Interviewer: How does a small protein grip a surface that mixes aromatic loop residues with polar and charged helical ones? That is the problem posed by this CdiI immunity protein domain-containing protein from Streptomycetaceae.

The target: MTENFTFHGQTTFINRPVDTVLRDFQNTHASVPHEEDLAALLRAVLAAPLNEADREQAAQAVVQVADDLAVPDPDAARNRLASLRTALTGAAGIAQPALDIISRILPLLGS

The starting 91-residue minibinder: SKKERARRVMTEMVEMILEGGVTFEEFKEKYKEEYGYPPLYREWKLGNMAALVAKQGKSFEAFKEYAKNFDKEYIEILREILEEFLERRRQ

Structure prediction before any mutation:
Amino acid sequence: MTENFTFHGQTTFINRPVDTVLRDFQNTHASVPHEEDLAALLRAVLAAPLNEADREQAAQAVVQVADDLAVPDPDAARNRLASLRTALTGAAGIAQPALDIISRILPLLGS
Amino acid sequence: SKKERARRVMTEMVEMILEGGVTFEEFKEKYKEEYGYPPLYREWKLGNMAALVAKQGKSFEAFKEYAKNFDKEYIEILREILEEFLERRRQ
């Protein structure tokens, strides 16, 4: 069954202009640690030639990592980011820019 | 606590969207002005989805399929809020 919900102005990341999504992300997460790197990651997953469902899931995961850091819960953020890396590894040939960014961010989350 | 904050935010979102037709952007700005910080993505996304499901007369089960990637704790809070809201509207 197709689960296309149309929500008022906020339905999905892949159906909105990338610059609008990024601006909204930055405005929402301005004080979150590593916000600039997470914004770069969000841009990279939205630009990757993944199918729509995988791209949407990846974008949601990035934003939820930012949520975890805003709580703050850095262990949850690290675990979620590691899970995203695993999911993208199956598409490494087309998701490499995102994987590169994740590799840079992961060591910075927790110790 | 995170749970209490999430319940409050999602309850306010469902009521404002269903009662006033408030857009998410309007809700986010009103919430930021009132509390000094915007809602978390998981809070507004789940609240917005539940409000739309309730507005369309769909069941909570239709909502679960969209929310399966969110923590079960948040989904249960939202289920409770939606059921309370729908019960009040049956008057």
């Amino acid at each position: 069954m197709t689960e296309n919900f149309t929500f008022h102005g906020q339905t999905t990341f892949i159906n909105r202009p990338v610059d609008t999504v990024l601006r909204d992300f930055q405005n929402t997460h301005a004080s979150v640690p590593h916000e600039e790197d997470l914004a770069a990651l969000l841009r990279a997953v939205l630009a990757a030639p993944l199918n729509e469902a995988d791209r949407e899931q990846a974008a949601q995961a990035v934003v939820q990592v930012a949520d975890d850091l805003a709580v703050p819960d850095p262990d949850a953020a690290r675990n979620r980011l590691a899970s995203l890396r695993t999911a993208l590894t199956g598409a490494a040939g087309i998701a490499q820019p995102a994987l590169d960014i994740i590799s840079r961010i992961l060591p910075l989350l927790g110790s | 606590s995170k749970k209490e904050r999430a319940r409050r935010v999602m309850t306010e979102m469902v009521e404002m969207i269903l009662e006033g037709g408030v857009t998410f952007e309007e809700f986010k700005e009103k919430y930021k002005e009132e509390y000094g910080y915007p809602p978390l993505y998981r809070e507004w996304k789940l609240g917005n989805m539940a409000a739309l499901v309730a507005k369309q007369g769909k069941s909570f089960e239709a909502f679960k399929e969209y929310a399966k990637n969110f923590d079960k704790e948040y989904i249960e809070i939202l289920r409770e809020i939606l059921e309370e809201f729908l019960e009040r509207r049956r008057q």

Designer: Every verdict on binding comes from a modelled interface, so structures and outcomes alike are computed, not measured. Each mutant is compared with the baseline, the best design so far. Residues are the binder's unless assigned to the target.

Interviewer: Met49 and Leu52, in helix 3, both rest on target Phe7. What do Met49Trp and Leu52Val do?

Designer: Predicted affinity decreases sharply, and no reliable binding pose emerges. A bulky indole beside a shortened neighbor may fit that ring badly.

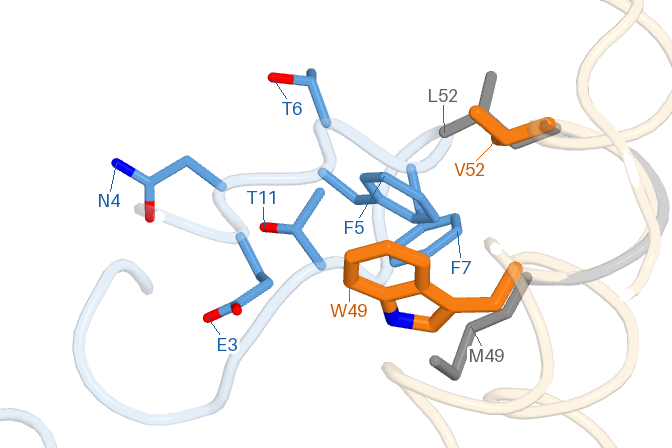
Met49Trp and Leu52Val overlaid on the baseline pose near target Phe5 and Phe7, with old side chains gray, new ones orange and target residues blue. These views use one predicted model apiece and draw its polar contacts as dashes; the text counts only contacts that most of the models share.

Interviewer: And Val22Asn in a loop with Glu65Arg in helix 4, where neither original steadily touches the target?

Designer: That mutant comes out far behind in the prediction, its placement uncertain. Direct contacts don't explain why.

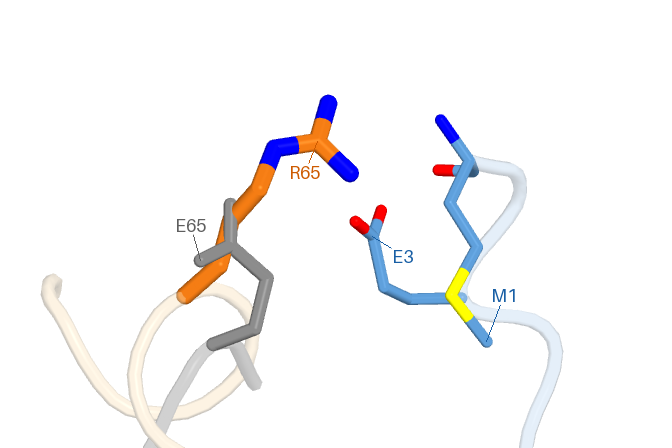
Glu65Arg overlaid on the baseline pose near target Met1 and Glu3.

Interviewer: What about Met49Leu alone, against target Phe7?

Designer: It is a poorer predicted binder, with no dependable pose. In these surroundings, flexible methionine may fit more easily than branched leucine.

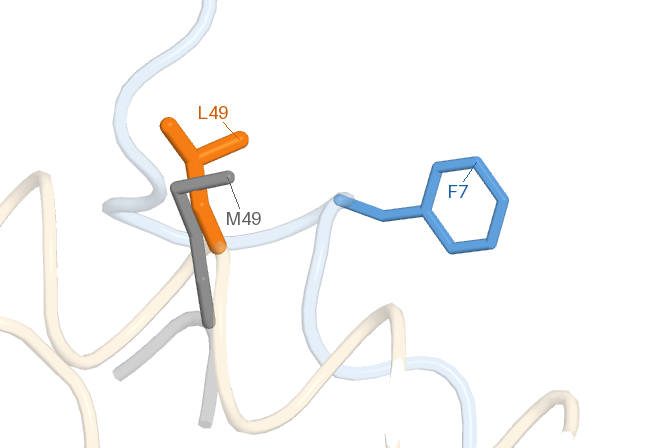
Met49Leu beside target Phe7.

Interviewer: Loop residue Pro39 only grazes target Thr28. How does Pro39Ala fare?

Designer: It is computed to be strongly unfavorable, and the docking becomes doubtful. Proline's rigidity may shape the loop leading into helix 3.

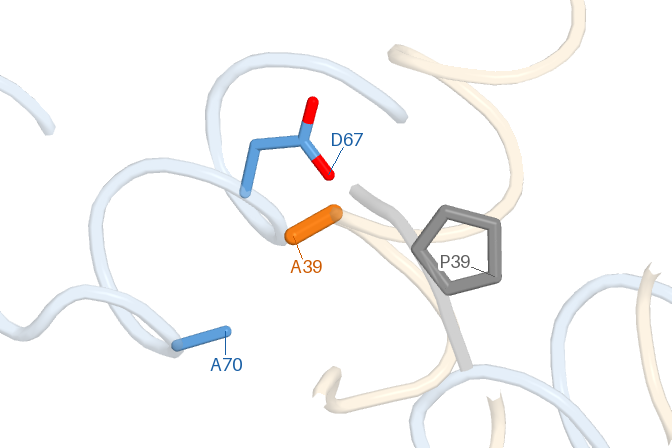
Pro39Ala overlaid on the baseline pose near target Asp67 and Ala70.

Interviewer: Arg42, in helix 3, forms salt bridges with target Asp67 and Asp68. Suppose Arg42His accompanies Leu52Trp, over target Phe7?

Designer: Predicted affinity decreases steeply, leaving no credible pose. Mostly neutral histidine may forfeit the charge pairing, or tryptophan may crowd the ring.

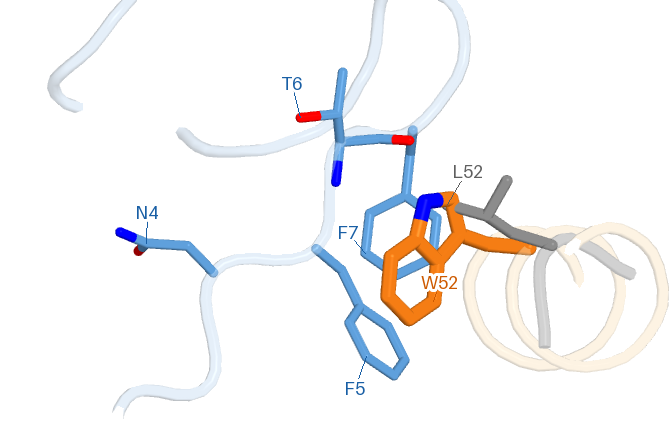
Leu52Trp overlaid on the baseline pose near target Phe5 and Phe7.

Interviewer: Tyr41, in helix 3, lies against target Phe13, Val63 and Gln64, while Phe24, in helix 2, brushes target Gln10. What of Phe24Tyr with Tyr41Val?

Designer: The pair is predicted to diminish binding greatly, with no trustworthy placement. Valine may be too short to span those residues, though either replacement could be responsible.

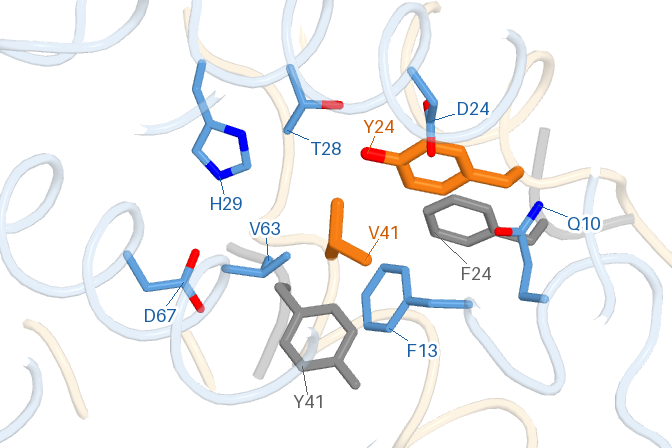
Tyr41Val and Phe24Tyr overlaid on the baseline pose near target Gln10, Phe13 and Val63.

Interviewer: Val53, in helix 3, presses on target Phe5. What does Val53Ala do?

Designer: Predicted affinity increases, making this the baseline. Alanine scarcely reaches the ring, but Gln56 now meets it, and Asp71 pairs with target Arg80. The smaller side chain may let its neighbors settle closer.

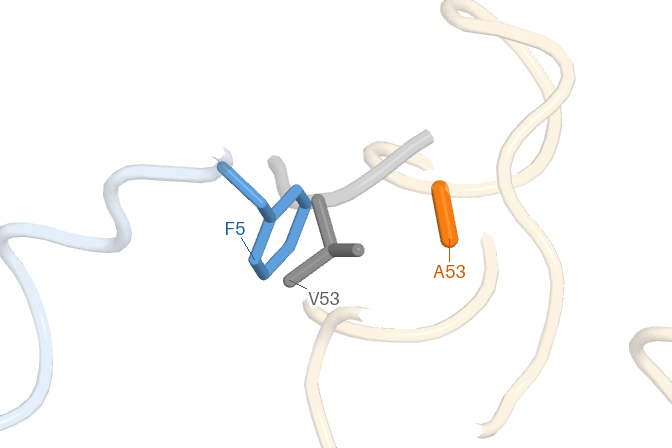
Val53Ala beside target Phe5.

Interviewer: Phe63, in helix 4, also touches target Phe5. What if Phe63Lys comes with Asp71Gln, at that salt-bridging loop position?

Designer: The mutant is a much poorer predicted binder and cannot be placed reliably. Putting a charge against the ring and neutralizing the aspartate could both be costly.

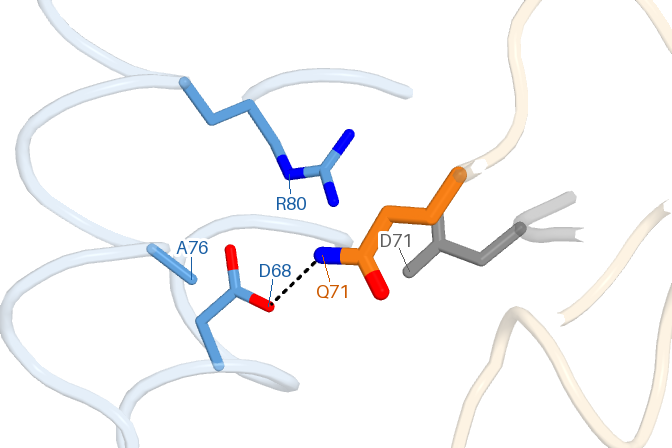
Asp71Gln near target Asp68 and Arg80.

Interviewer: And Asp71Ile, facing target Arg80, with Tyr37Leu, whose loop tyrosine leans on target Val71?

Designer: They come out far behind in the prediction, without a convincing pose. Isoleucine cannot form a salt bridge, which may matter, as may losing the tyrosine ring.

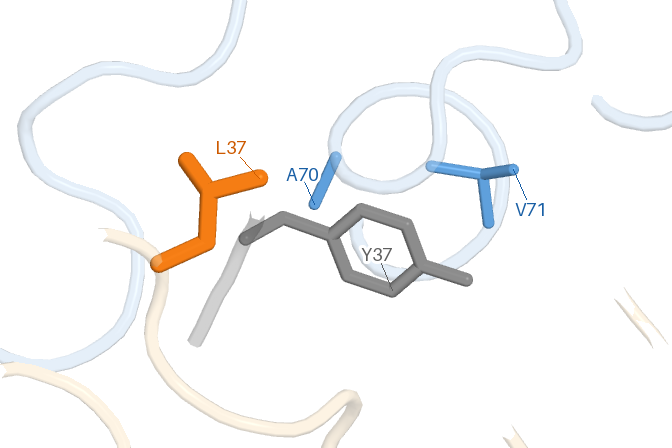
Tyr37Leu overlaid on the baseline pose near target Ala70 and Val71.

Interviewer: How about Tyr41His alone, against target Phe13, Val63 and Gln64?

Designer: Predicted affinity decreases greatly, and the pose is uncertain. Histidine is smaller and more polar, suggesting that this patch needs tyrosine's broad face.

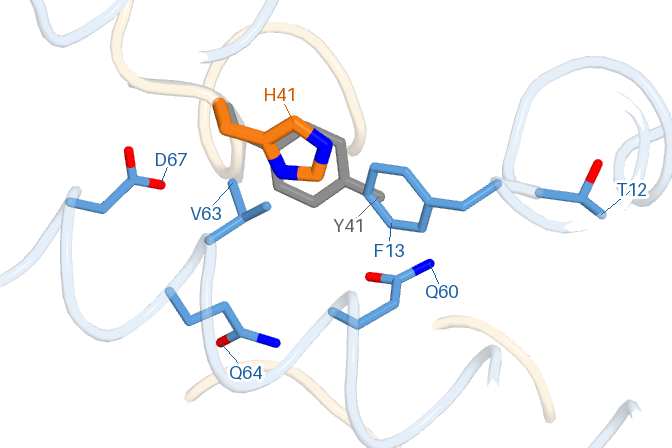
Tyr41His near target Phe13, Val63 and Gln64.

Interviewer: Met49 contacts target Phe7, and Phe63 target Phe5. What happens with Met49Leu plus Phe63Val?

Designer: They are predicted to boost binding greatly, and both enter the baseline. Leu49 touches both rings, Val63 keeps its contact, and Lys45 gains a hydrogen bond to the target's Thr11 backbone. Since leucine alone is unfavorable in the starting design, its fit may depend on smaller residues at 63, 53 or both.

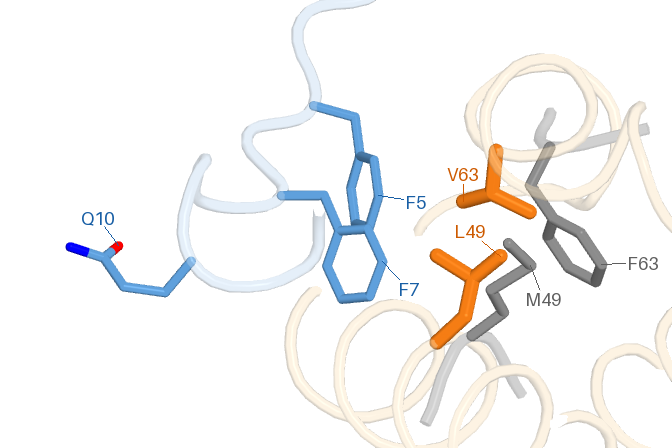
Met49Leu and Phe63Val beside target Phe5 and Phe7.

Interviewer: Arg42 now lies along target Asp67 and pairs with target Asp68, close to the target's like-charged Arg80. What does Arg42Ser do?

Designer: It is computed to be unfavorable. Serine hydrogen-bonds to target Gln64 but gives up the aspartate contacts, which apparently outweigh any repulsion between the arginines.

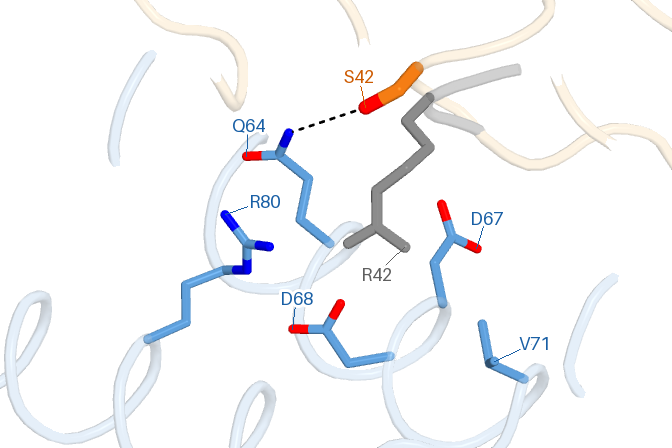
Arg42Ser near target Gln64, Asp67, Asp68 and Arg80.

Interviewer: Suppose Arg42Ser is joined by Leu40Thr, whose loop leucine also rests on target Asp67?

Designer: Predicted affinity decreases sharply. Thr40 keeps that contact and Ser42 again bonds to target Gln64, but Lys2 loses its salt bridge to target Asp73. Threonine seems to add to serine's cost.

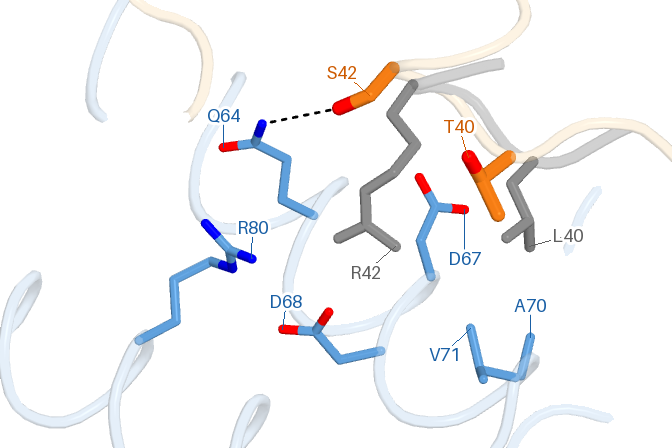
Arg42Ser and Leu40Thr near target Asp67, Asp68 and Val71.

Interviewer: Phe24 now has no steady target contact, while Leu52 touches target Phe5 and Phe7. What about Phe24Ala with Leu52Gln?

Designer: This mutant comes out ahead in the prediction and becomes the baseline. Gln52 retains both rings, Ala24 makes no steady contact, and Lys28 gains a hydrogen bond to target Thr28. Trimming position 24 might let helix 2 adjust, but neither replacement earns the credit alone.

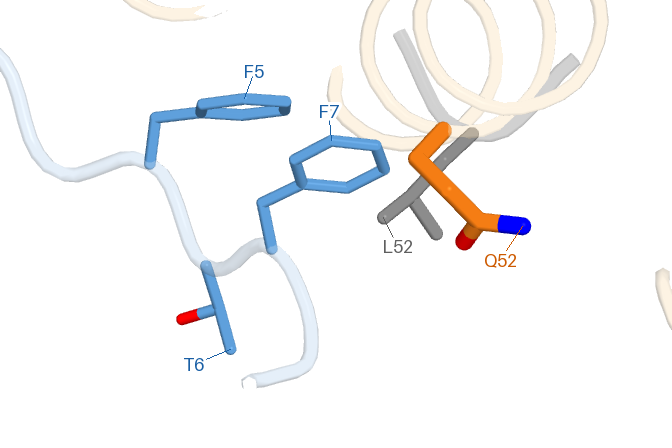
Leu52Gln beside target Phe5 and Phe7.

Interviewer: Loop residue Lys58 touches target Phe5 and bonds to the target's Asn4 backbone. How does Lys58Asn fare with Leu40Asn, at target Asp67?

Designer: It makes a far poorer predicted binder. Both asparagines preserve those contacts, though Lys28 loses its bond to target Thr28. The contacts don't readily explain so large a drop.

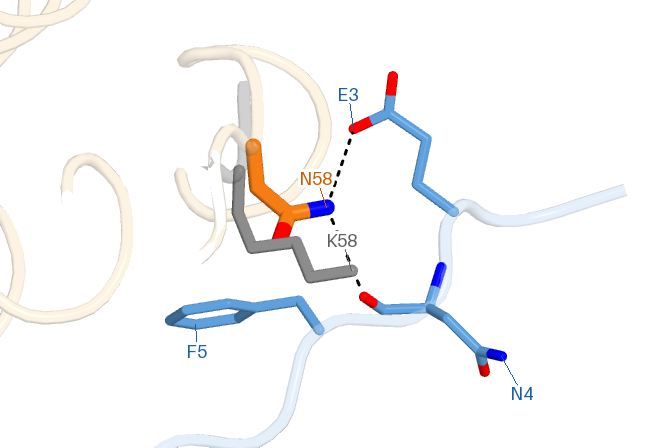
Lys58Asn near target Asn4 and Phe5.

Interviewer: And Arg42Ser, at the target aspartates, with Leu49Val, at the two target rings?

Designer: Together they are predicted to diminish binding. Ser42 keeps a backbone hydrogen bond to target Asp67 without the salt bridges, and Val49 reaches only target Phe7. Lost charge and shorter reach may both count.

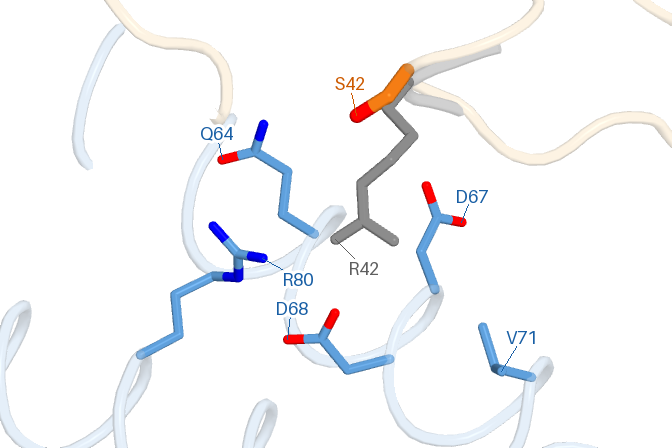
Arg42Ser near target Asp67 and Asp68.

Interviewer: Lys45, in helix 3, touches target Phe7 and Thr11, bonding to the latter's backbone, and Ala53 meets target Phe5. What of Lys45Thr with Ala53Ile?

Designer: Predicted affinity decreases. Thr45 loses the ring and the bond, while Ile53 still touches target Phe5. Threonine may be too short, and isoleucine may restore crowding.

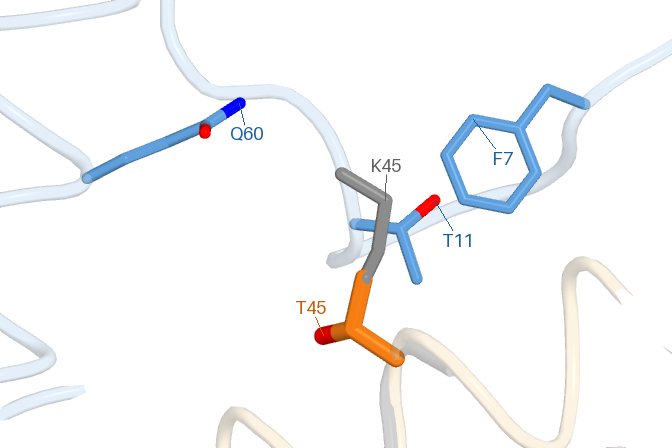
Lys45Thr near target Phe7 and Thr11.

Interviewer: Gln52 spans both target rings, and loop residue Phe70 sits against target Gln64. What do Gln52Asn and Phe70Gln do?

Designer: They come out behind in the prediction. Asn52 reaches only target Phe7, and Gln70 just skims target Gln64, so thinner packing is a plausible cause.

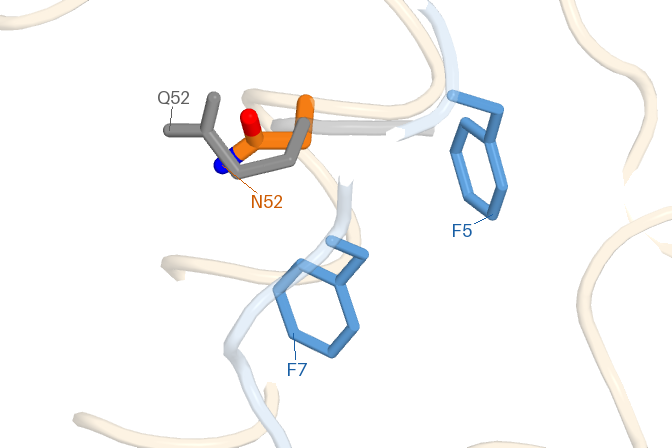
Gln52Asn beside target Phe5 and Phe7.

Interviewer: Lys3, in helix 1, has no steady target partner. What about Lys3Leu with Lys45Phe, at target Phe7 and Thr11?

Designer: Predicted affinity is essentially unchanged, so the baseline stays. Leu3 finds no partner either, and Phe45 touches both target residues without the hydrogen bond. Its broad ring may compensate.

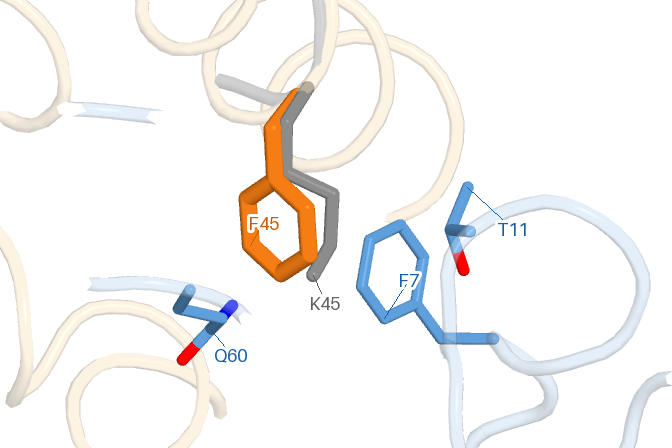
Lys45Phe near target Phe7 and Thr11.

Interviewer: Which design leads overall?

Designer: The one carrying Phe24Ala, Met49Leu, Leu52Gln, Val53Ala and Phe63Val, a far better predicted binder than the start.

Its sequence: SKKERARRVMTEMVEMILEGGVTAEEFKEKYKEEYGYPPLYREWKLGNLAAQAAKQGKSFEAVKEYAKNFDKEYIEILREILEEFLERRRQ

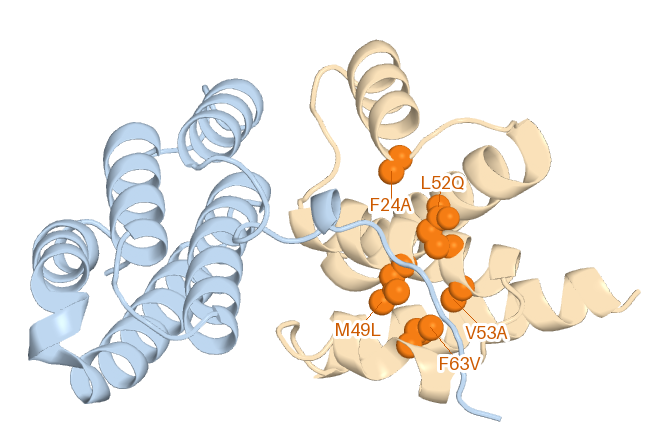
The final complex, with the target pale blue, the binder pale orange and side chains that differ from the start as orange spheres.

Interviewer: So what does this target want from a binder?

Designer: The predictions favor a snug surround for target Phe5 and Phe7: Leu49 and Gln52 reaching both rings, compact Ala53 and Val63 beside them, and enough reach at 45, from lysine or phenylalanine, to span target Phe7 and Thr11. Against the target's helical surface, they favor broad Tyr41 and positive Arg42 facing the aspartates, with Pro39 in the preceding loop. Paired replacements suggest, less firmly, keeping Leu40, Phe70 and acidic Asp71.

They argue against shrinking 41, removing the charge at 42 or adding bulk at 53. Around the two rings, side chains are best chosen together, since a replacement computed to be unfavorable alone can belong to a favorable combination.